The target was a DddA-like double-stranded DNA deaminase toxin from Amycolatopsis, possibly a single domain of it.

Target sequence: MEQARQRVGRATAAGSEARGEWVRSDGWSVRVTSGLGDEHHDAVVRFARSSRLPPAVTRLARHVEVKVAVAMREQGLRDETVVIDRQICGTRPFDQAQPFTCDKYLARFLPPGARLRVVQADGTVATYTGQDEGSE

Starting antibody Fv, numbered sequentially along each chain: VH: QVQLQESGPGLVAPSQSLSITCTVSGFSLTLYPVNWVRQPPGKGLEWLGMITVTGNTAYNSALKSRLSISKDNSKSQVFLKMNSLHTDDTARYYCARQLLGDFDYWGQGTTVTVSS VL: DIVLTQSPASLSASVGETVTITCRASGNIDYYLAWYQQKQGKSPQLLVYYASDLEDGVPSRFSGSGSGTQYSLKINSLQPDDFGSYYCQHSYDLSLTFGGGTKLEIK

Here is the predicted structure of the unmutated complex.
């Protein structure tokens, strides 16, 4: 885990878009790009629209942790770890009034009951569990 | 289409009060904070204040005693009031939608001239 | 209040050059920084948010970087359409401030 954090930090310092590392449960580590223009981003946008999430939530599709959460749905994965170069968006105490944050929406992107551990830039781990999306 | 449009008085005398209305469409004031920003002629941008989705406000500390921001969610309107105007309050006044601290949509702005 | 200091205040560059504009914060703003472009007579437009994330529709020749108190906007392969003023803005707390601006003139 510490090696993955160091790799992500070096990539960000070098200006690389590979600002996350998915430390997969199958034993592989996969670089994950932040931003637009990749299939993970597009998959998040498709999921958000088909689930009728607020349009502003599609802005979260650029974030590594959200990309991994939707990829877990697509691959049937239930317990994964991702390392990111920053703190999760929306985790400051005064962000509580902000409605469209990764912190508030990760559980809605994850498969129901699945777990994603997000290792943040300061080394702390936040764990998210998928919730039911019973929206019509 | 997300739109914001400011409407204000144009010319105001010193010591009077300024009232500007921001009318929004394409989004709900219950989902996005709105900010006020001004720009004197030939100068930079100055943040004035904001109103949150729940109606709480925050203001530029240097101007706080003269500013009041309110909104009417059902009319899709945000209101700026500034008291005790000075000639250096002459500026173009903008309202802007906030998403996570960023101003992703701006109105065209309205010019207010404070002159005797 | 956190003060943002932009440099340079003005800059002239030729088409095709790469330019960098800096924004220094008087205290840590932890990536809560946005960049705006304002063309003469127009409203500001968001270019970059959260220090490095490009707004939709912004050309990839724009990039943002930085952390803590030091942030930069880089424009690769400068185009004639890029002239105008650039502003940084923080949202680290509820006392939002803008930088003083950088005027970019194309030769």
């Amino acid at each position: 885990m510490e090696q993955a954090r160091q790799r992500v930090g070096r990539a960000t310092a070098a200006g690389s878009e590979a600002r996350g590392e998915w430390v997969r449960s199958d034993g592989w580590s996969v670089r994950v790009t932040s931003g637009l223009g990749d299939e993970h981003h597009d998959a998040v946008v498709r999921f958000a629209r088909s689930s009728r999430l607020p349009p502003a939530v599609t802005r979260l599709a650029r974030h590594v942790e959200v990309k991994v959460a939707v990829a877990m749905r697509e691959q049937g994965l239930r317990d994964e770890t991702v390392v990111i170069d920053r703190q999760i968006c929306g985790t400051r105490p005064f962000d509580q009034a902000q409605p469209f944050t990764c912190d508030k929406y990760l559980a809605r992107f994850l498969p129901p009951g699945a777990r994603l551990r997000v290792v943040q830039a300061d080394g702390t781990v936040a764990t998210y569990t998928g919730q039911d999306e019973g929206s019509e | 289409q997300v739109q914001l449009q400011e409407s204000g008085p144009g010319l105001v005398a010193p010591s009077q009060s300024l009232s500007i209305t921001c009318t929004v469409s394409g989004f709900s004031l219950t989902l996005y904070p709105v900010n006020w920003v001004r720009q004197p002629p030939g100068k930079g941008l100055e943040w004035l204040g904001m109103i949150t989705v729940t109606g709480n406000t925050a203001y530029n500390s240097a101007l706080k005693s003269r500013l009041s921001i309110s909104k009417d969610n059902s009319k899709s309107q945000v209101f700026l009031k500034m008291n005790s105007l000075h000639t250096d309050d002459t500026a173009r006044y903008y309202c802007a939608r906030q998403l996570l601290g960023d101003f992703d949509y701006w109105g065209q702005g309205t010019t207010v001239t404070v002159s005797s | 209040d956190i003060v943002l200091t932009q440099s340079p205040a003005s800059l002239s560059a030729s088409v095709g050059e790469t330019v960098t504009i800096t924004c220094r914060a008087s205290g840590n703003i932890d990536y809560y920084l946005a960049w705006y472009q304002q063309k003469q007579g127009k409203s500001p437009q968001l270019l970059v948010y959260y220090a490095s994330d490009l707004e939709d529709g912004v050309p990839s020749r724009f990039s943002g970087s930085g952390s803590g108190t030091q942030y930069s906007l880089k424009i690769n392969s400068l185009q004639p359409d890029d002239f105008g003023s650039y502003y940084c803005q923080h949202s680290y707390d509820l006392s939002l401030t803008f930088g003083g601006g950088t005027k970019l003139e194309i030769k």

All structures and binding effects described here were computed, and none was measured.

## Design 1

With light-chain Asp53Lys and Ser91Arg, predicted binding was far weaker than for the starting design, which remained the incumbent. Asp53 in CDR-L2 had rested against target Arg62, and Ser91 in CDR-L3 had grazed target Arg92. The variant could not be placed reliably, but both edits put positive charge near arginines, making repulsion a plausible cause.

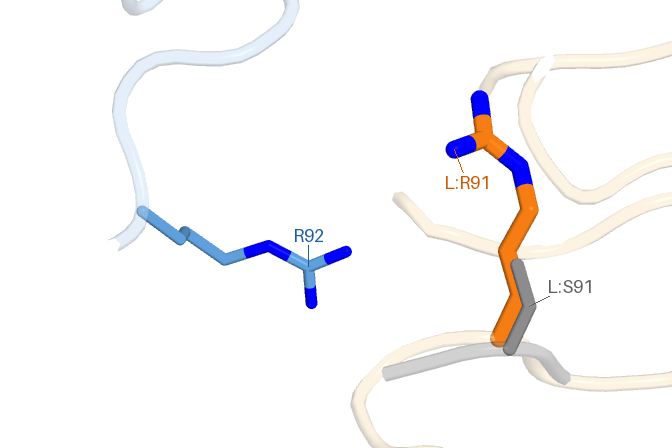
Light-chain Ser91Arg near target Arg92, overlaid on the earlier pose, with the old side chain gray, the new one orange and target residues blue. Throughout, dashed lines are the polar contacts of just the one model drawn; the text follows the consensus of the predictions, so the two can differ.

## Design 2

Next to the incumbent, the heavy-chain Leu31Pro and Leu99Ala variant was predicted to bind worse. Both leucines, in CDR-H1 and CDR-H3, had lain against target Phe100, with Leu99 also reaching target Ala56 and Arg59. No dependable pose emerged, though smaller side chains probably covered this hydrophobic patch less well.

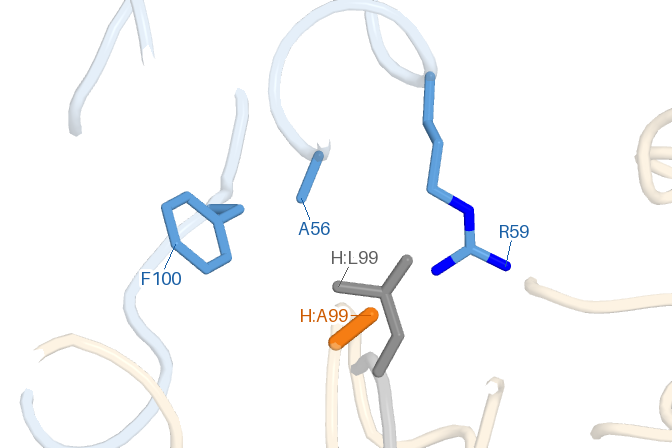
Heavy-chain Leu99Ala with target Ala56, Arg59 and Phe100.

## Design 3

The binder carrying heavy-chain Pro33Tyr and light-chain Tyr92Trp outperformed the incumbent in modelled binding and replaced it. Pro33 in CDR-H1 had made no lasting contact, whereas tyrosine hydrogen-bonded to the backbone of target Phe94 and lay against Ala97 and Gln98 in the following loop. Light-chain Trp92 only brushed the target, losing a backbone hydrogen bond to its Arg92. The tyrosine's reach seemed the likelier benefit, although neither edit was tested alone.

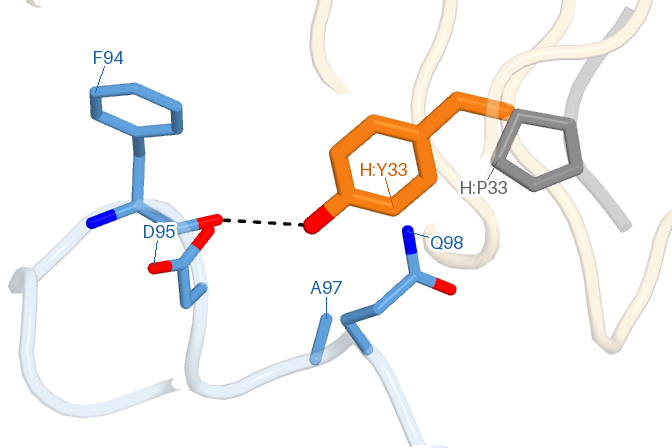
Heavy-chain Pro33Tyr with target Phe94, Asp95, Ala97 and Gln98.

## Design 4

Bearing light-chain Tyr31Ser and Ser52Leu, the binder was expected to stick about as well as the incumbent, which stayed. In CDR-L1, Ser31 gave up the tyrosine's contacts with target Thr12 and Arg86. In CDR-L2, Leu52 traded a hydrogen bond to target Arg19 for packing against it. Either the lost contacts mattered little or the changes cancelled.

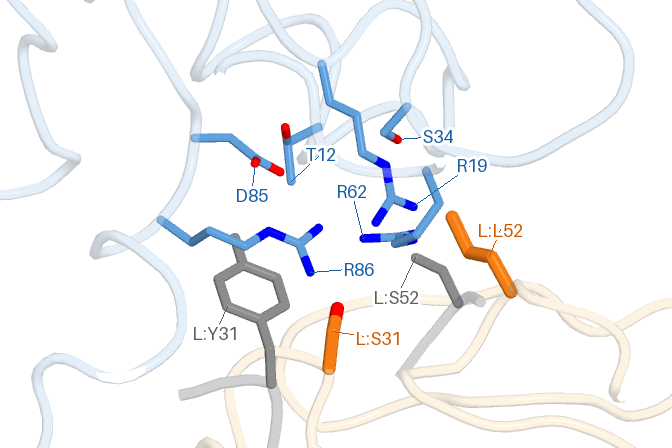
Light-chain Ser52Leu and Tyr31Ser with target Thr12, Arg19, Arg62 and Arg86.

## Design 5

With heavy-chain Tyr33Lys and light-chain Tyr32Phe, computed binding was far weaker than the incumbent's. The edits removed the hydroxyls of tyrosines that had hydrogen-bonded to the target's Phe94 backbone and Arg92, respectively. Lysine also added positive charge against an arginine-rich site. The variant's placement was too uncertain to show which change mattered.

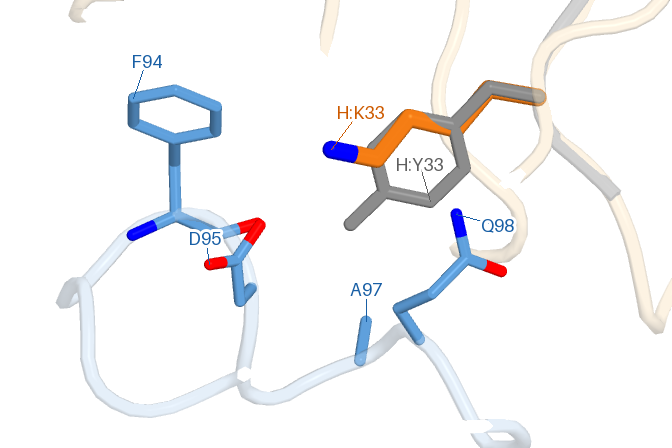
Heavy-chain Tyr33Lys, overlaid on the earlier pose, with target Phe94, Asp95, Ala97 and Gln98.

## Design 6

The light-chain Tyr50Asp and Asp93Asn variant was predicted to bind better and became the incumbent. Tyr50 in CDR-L2 had packed against target His63 and Arg86 and hydrogen-bonded to Arg86 and Gln87, yet aspartate merely grazed the first two. In CDR-L3, position 93 exchanged a faint contact with target Phe94 for one with Arg92. Heavy-chain Leu100 swapped packing on target Gln98 for a backbone hydrogen bond. These contacts did not readily explain the gain.

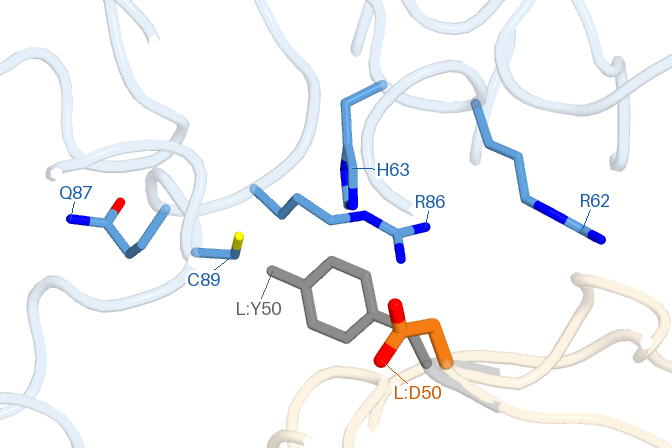
Light-chain Tyr50Asp with target Arg62, His63, Arg86, Gln87 and Cys89.

## Design 7

Carrying heavy-chain Gln98Asn and light-chain Tyr32Glu, the binder fell far short of the incumbent in modelled binding. The shorter Asn98 in CDR-H3 lost a marginal contact with target Gln98. Light-chain Tyr32 had lain against target Arg92, but glutamate paired with target Arg62 instead. The pose shifted, and heavy-chain Leu31 left target Pro99 and Phe100. The new charge pairing apparently could not repay the lost packing.

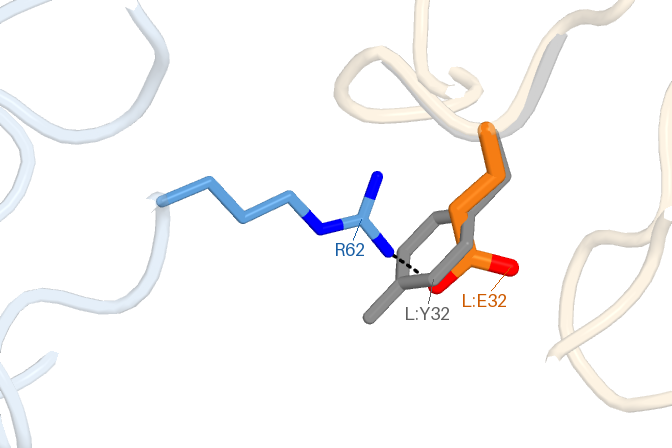
Light-chain Tyr32Glu with target Arg62, the old binder overlaid on the new pose.

## Design 8

With light-chain Asp50Gly and Trp92Tyr, the binder was expected to stick about as well as the incumbent, so neither edit was kept. Gly50 made a backbone hydrogen bond to target Arg86, which aspartate had only skimmed. Both aromatics at position 92 bonded to target Arg92 through their backbone. Such bonds need no particular side chain, which may explain the tolerance.

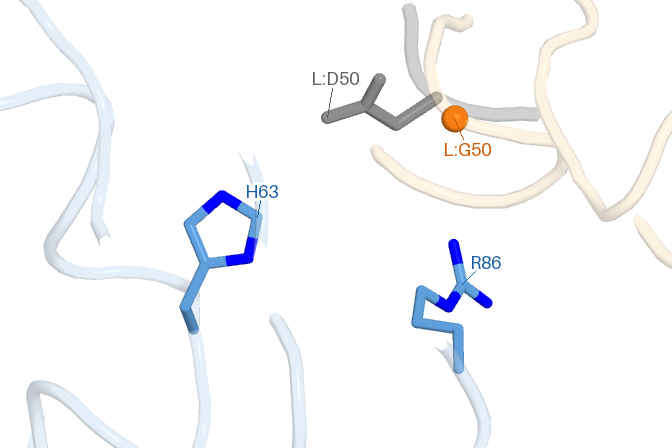
Light-chain Asp50Gly with target His63 and Arg86.

## Design 9

The heavy-chain Tyr33Gln and light-chain Ser52Gly variant had roughly the same computed binding as the incumbent, which stayed. Gln33 still lay against target Gln98 but lost the hydrogen bond to the target's Phe94 backbone, while Gly52 lost the one to target Arg19. Neither bond therefore seemed essential.

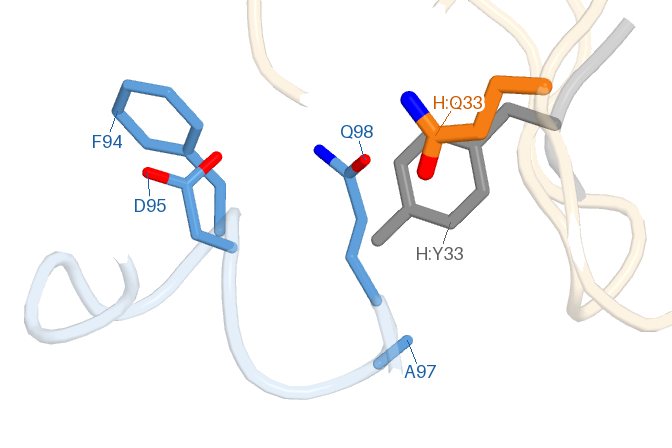
Heavy-chain Tyr33Gln with target Phe94, Asp95, Ala97 and Gln98.

## Design 10

Next to the incumbent, the heavy-chain Leu31Val and light-chain Ser91Ala variant was predicted to bind far worse. Valine kept target Phe100 but no longer reached Pro99, and Ala91 retained the backbone hydrogen bond to target Arg92. Heavy-chain Tyr32 and Leu99 both came away from target Phe100. That loosening may have outweighed a new salt bridge from heavy-chain Asp104 to target Arg59.

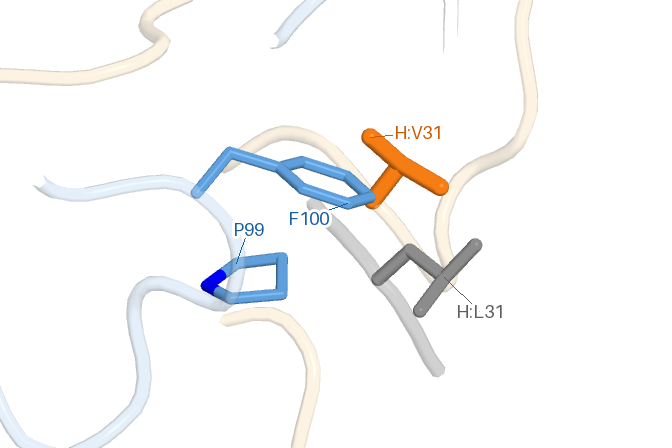
Heavy-chain Leu31Val with target Pro99 and Phe100.

## Design 11

The binder carrying heavy-chain Tyr32Arg and Asp102Tyr badly underperformed the incumbent in modelled binding. Tyr32 had packed against target Phe100, and Asp102 in CDR-H3 had formed a salt bridge with Arg59 on a target helix. No trustworthy pose was found. Placing a charge at the hydrophobic patch and removing the acid could each have hurt.

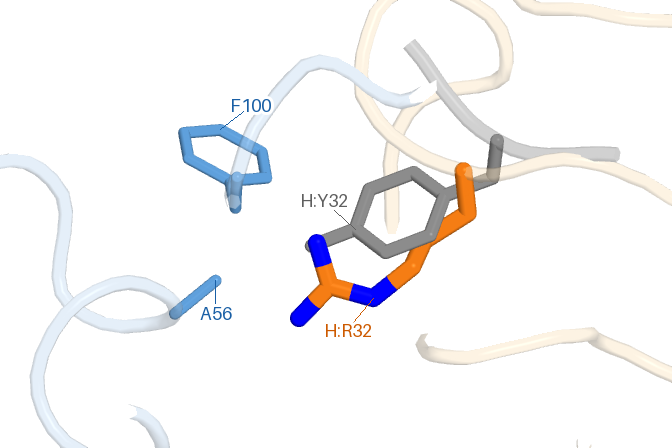
Heavy-chain Tyr32Arg with target Ala56 and Phe100.

## Design 12

Bearing heavy-chain Leu31Asn and light-chain Asp56Gln, the binder was expected to stick about as well as the incumbent, which stayed. Gln56 in CDR-L2 lost a salt bridge to target Arg62. Asn31, like valine earlier, kept target Phe100 but not Pro99, suggesting that losing Pro99 alone did not explain Design 10.

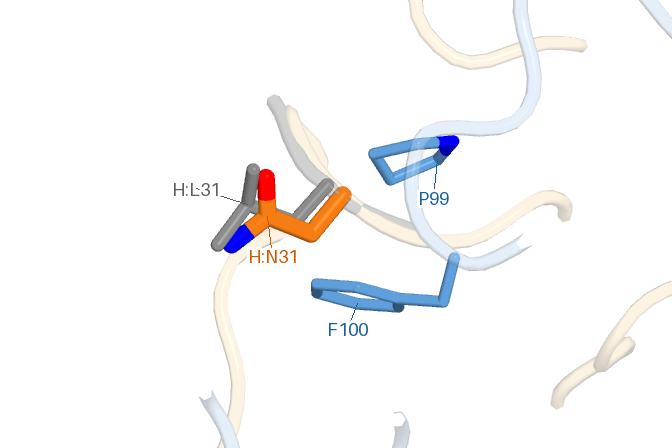
Heavy-chain Leu31Asn with target Pro99 and Phe100.

## Design 13

With light-chain Tyr31Asp and Leu94Tyr, predicted binding was stronger, and this design became the incumbent. Where Tyr31 had packed against target Thr12 and Arg86, aspartate formed salt bridges with target Arg19 and Arg86. Tyr94 in CDR-L3 kept leucine's contact with target Phe94 and added a hydrogen bond to the target's Pro93 backbone. Light-chain Asp53 also paired with target Arg62 as light-chain Tyr49 released it. Both edits suited their surroundings, so neither could take sole credit.

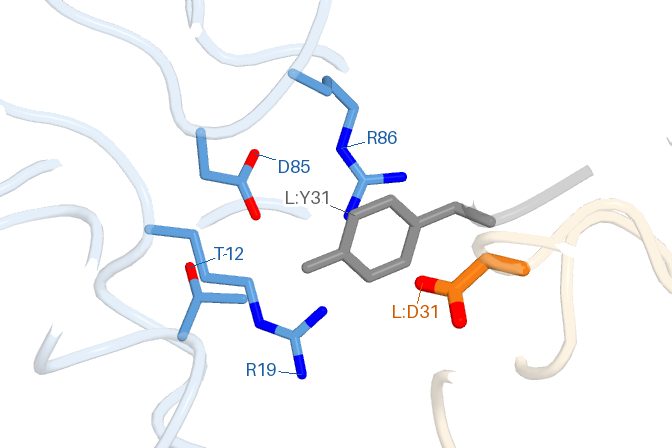
Light-chain Tyr31Asp with target Thr12, Arg19, Asp85 and Arg86.

## Design 14

The heavy-chain Tyr32Phe and Gln98Asn variant was predicted to bind about equally well and was not adopted. Phe32 kept target Phe100 and added Ala56, suggesting that the ring mattered more than the hydroxyl. Asn98, like glutamine, only skimmed target Phe94 and Gln98. Its apparent tolerance here pointed to light-chain Tyr32Glu as the main problem in Design 7.

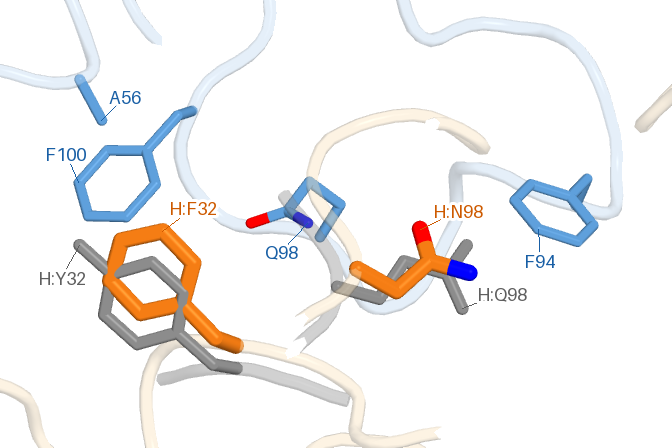
Heavy-chain Tyr32Phe and Gln98Asn with target Ala56, Phe94, Gln98 and Phe100.

## Design 15

Carrying heavy-chain Gln98Asn and light-chain Asp53Ile, the binder underperformed the incumbent in computed binding. Asn98 again hardly met the target. Asp53 had touched target Leu36 and formed a salt bridge with Arg62, whereas isoleucine lay against target Ser34 and Gly35 in a shifted pose. Given Design 14, losing the acid was the likelier cause.

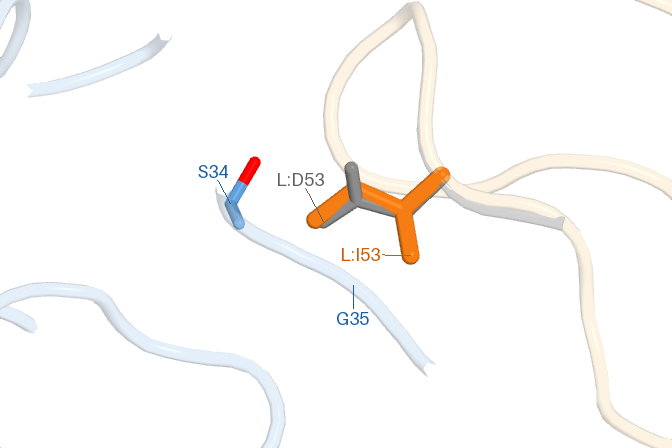
Light-chain Asp53Ile with target Ser34 and Gly35, the old binder overlaid on the new pose.

## Design 16

With heavy-chain Val53Tyr and light-chain Tyr49Trp, the binder was expected to stick far worse than the incumbent. Val53 in CDR-H2 had rested on target Ala97, and the framework residue Tyr49 on target Arg59. Both replacements were bulkier and may have crowded the interface, but no reliable pose was available to show it.

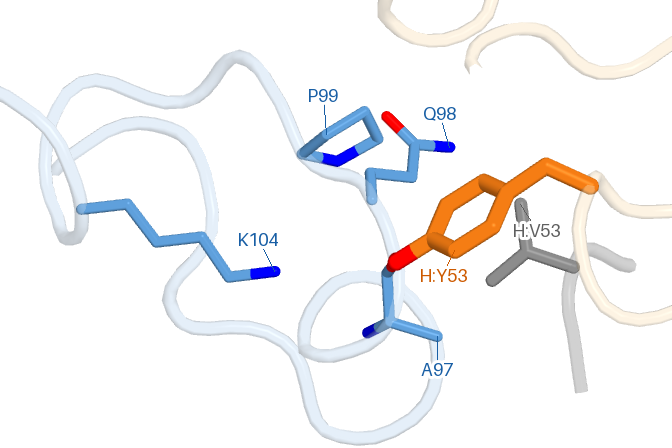
Heavy-chain Val53Tyr with target Ala97, Gln98, Pro99 and Lys104.

## What the predictions favored

Design 13 was the best overall, predicted to bind far better than the start, with moderate confidence in its interface. It carried heavy-chain Pro33Tyr and light-chain Tyr31Asp, Tyr50Asp, Tyr92Trp, Asp93Asn and Leu94Tyr.

Final sequence: VH: QVQLQESGPGLVAPSQSLSITCTVSGFSLTLYYVNWVRQPPGKGLEWLGMITVTGNTAYNSALKSRLSISKDNSKSQVFLKMNSLHTDDTARYYCARQLLGDFDYWGQGTTVTVSS VL: DIVLTQSPASLSASVGETVTITCRASGNIDDYLAWYQQKQGKSPQLLVYDASDLEDGVPSRFSGSGSGTQYSLKINSLQPDDFGSYYCQHSWNYSLTFGGGTKLEIK

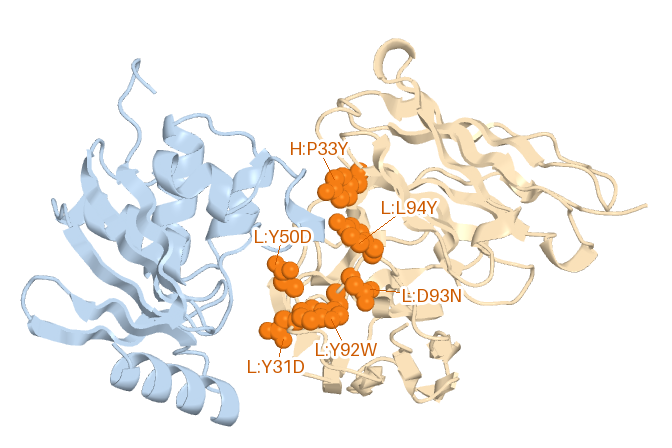
The final complex, with the target pale blue, the binder pale orange and side chains differing from the start as orange spheres.

The predictions favored acids facing the target's arginines: light-chain Asp31 at Arg19 and Arg86, light-chain Asp53 at Arg62, and heavy-chain Asp102 with light-chain Glu55 at Arg59. They also favored hydrophobic cover for target Phe100, from heavy-chain Leu99 and an aromatic at heavy-chain position 32.

Along the target's stretch from Arg92 to Gln98, the preferred residues were light-chain Tyr32, a small Ser91 and Tyr94, together with tyrosine or glutamine at heavy-chain position 33. Light-chain positions 50, 52 and 92 appeared more forgiving.

Since edits came in pairs, individual effects remained inferences. With that caution, the predictions argued against adding positive charge, removing the acids at light-chain 53 or heavy-chain 102, replacing light-chain Tyr32, loosening the packing around target Phe100, and enlarging heavy-chain Val53 or light-chain Tyr49.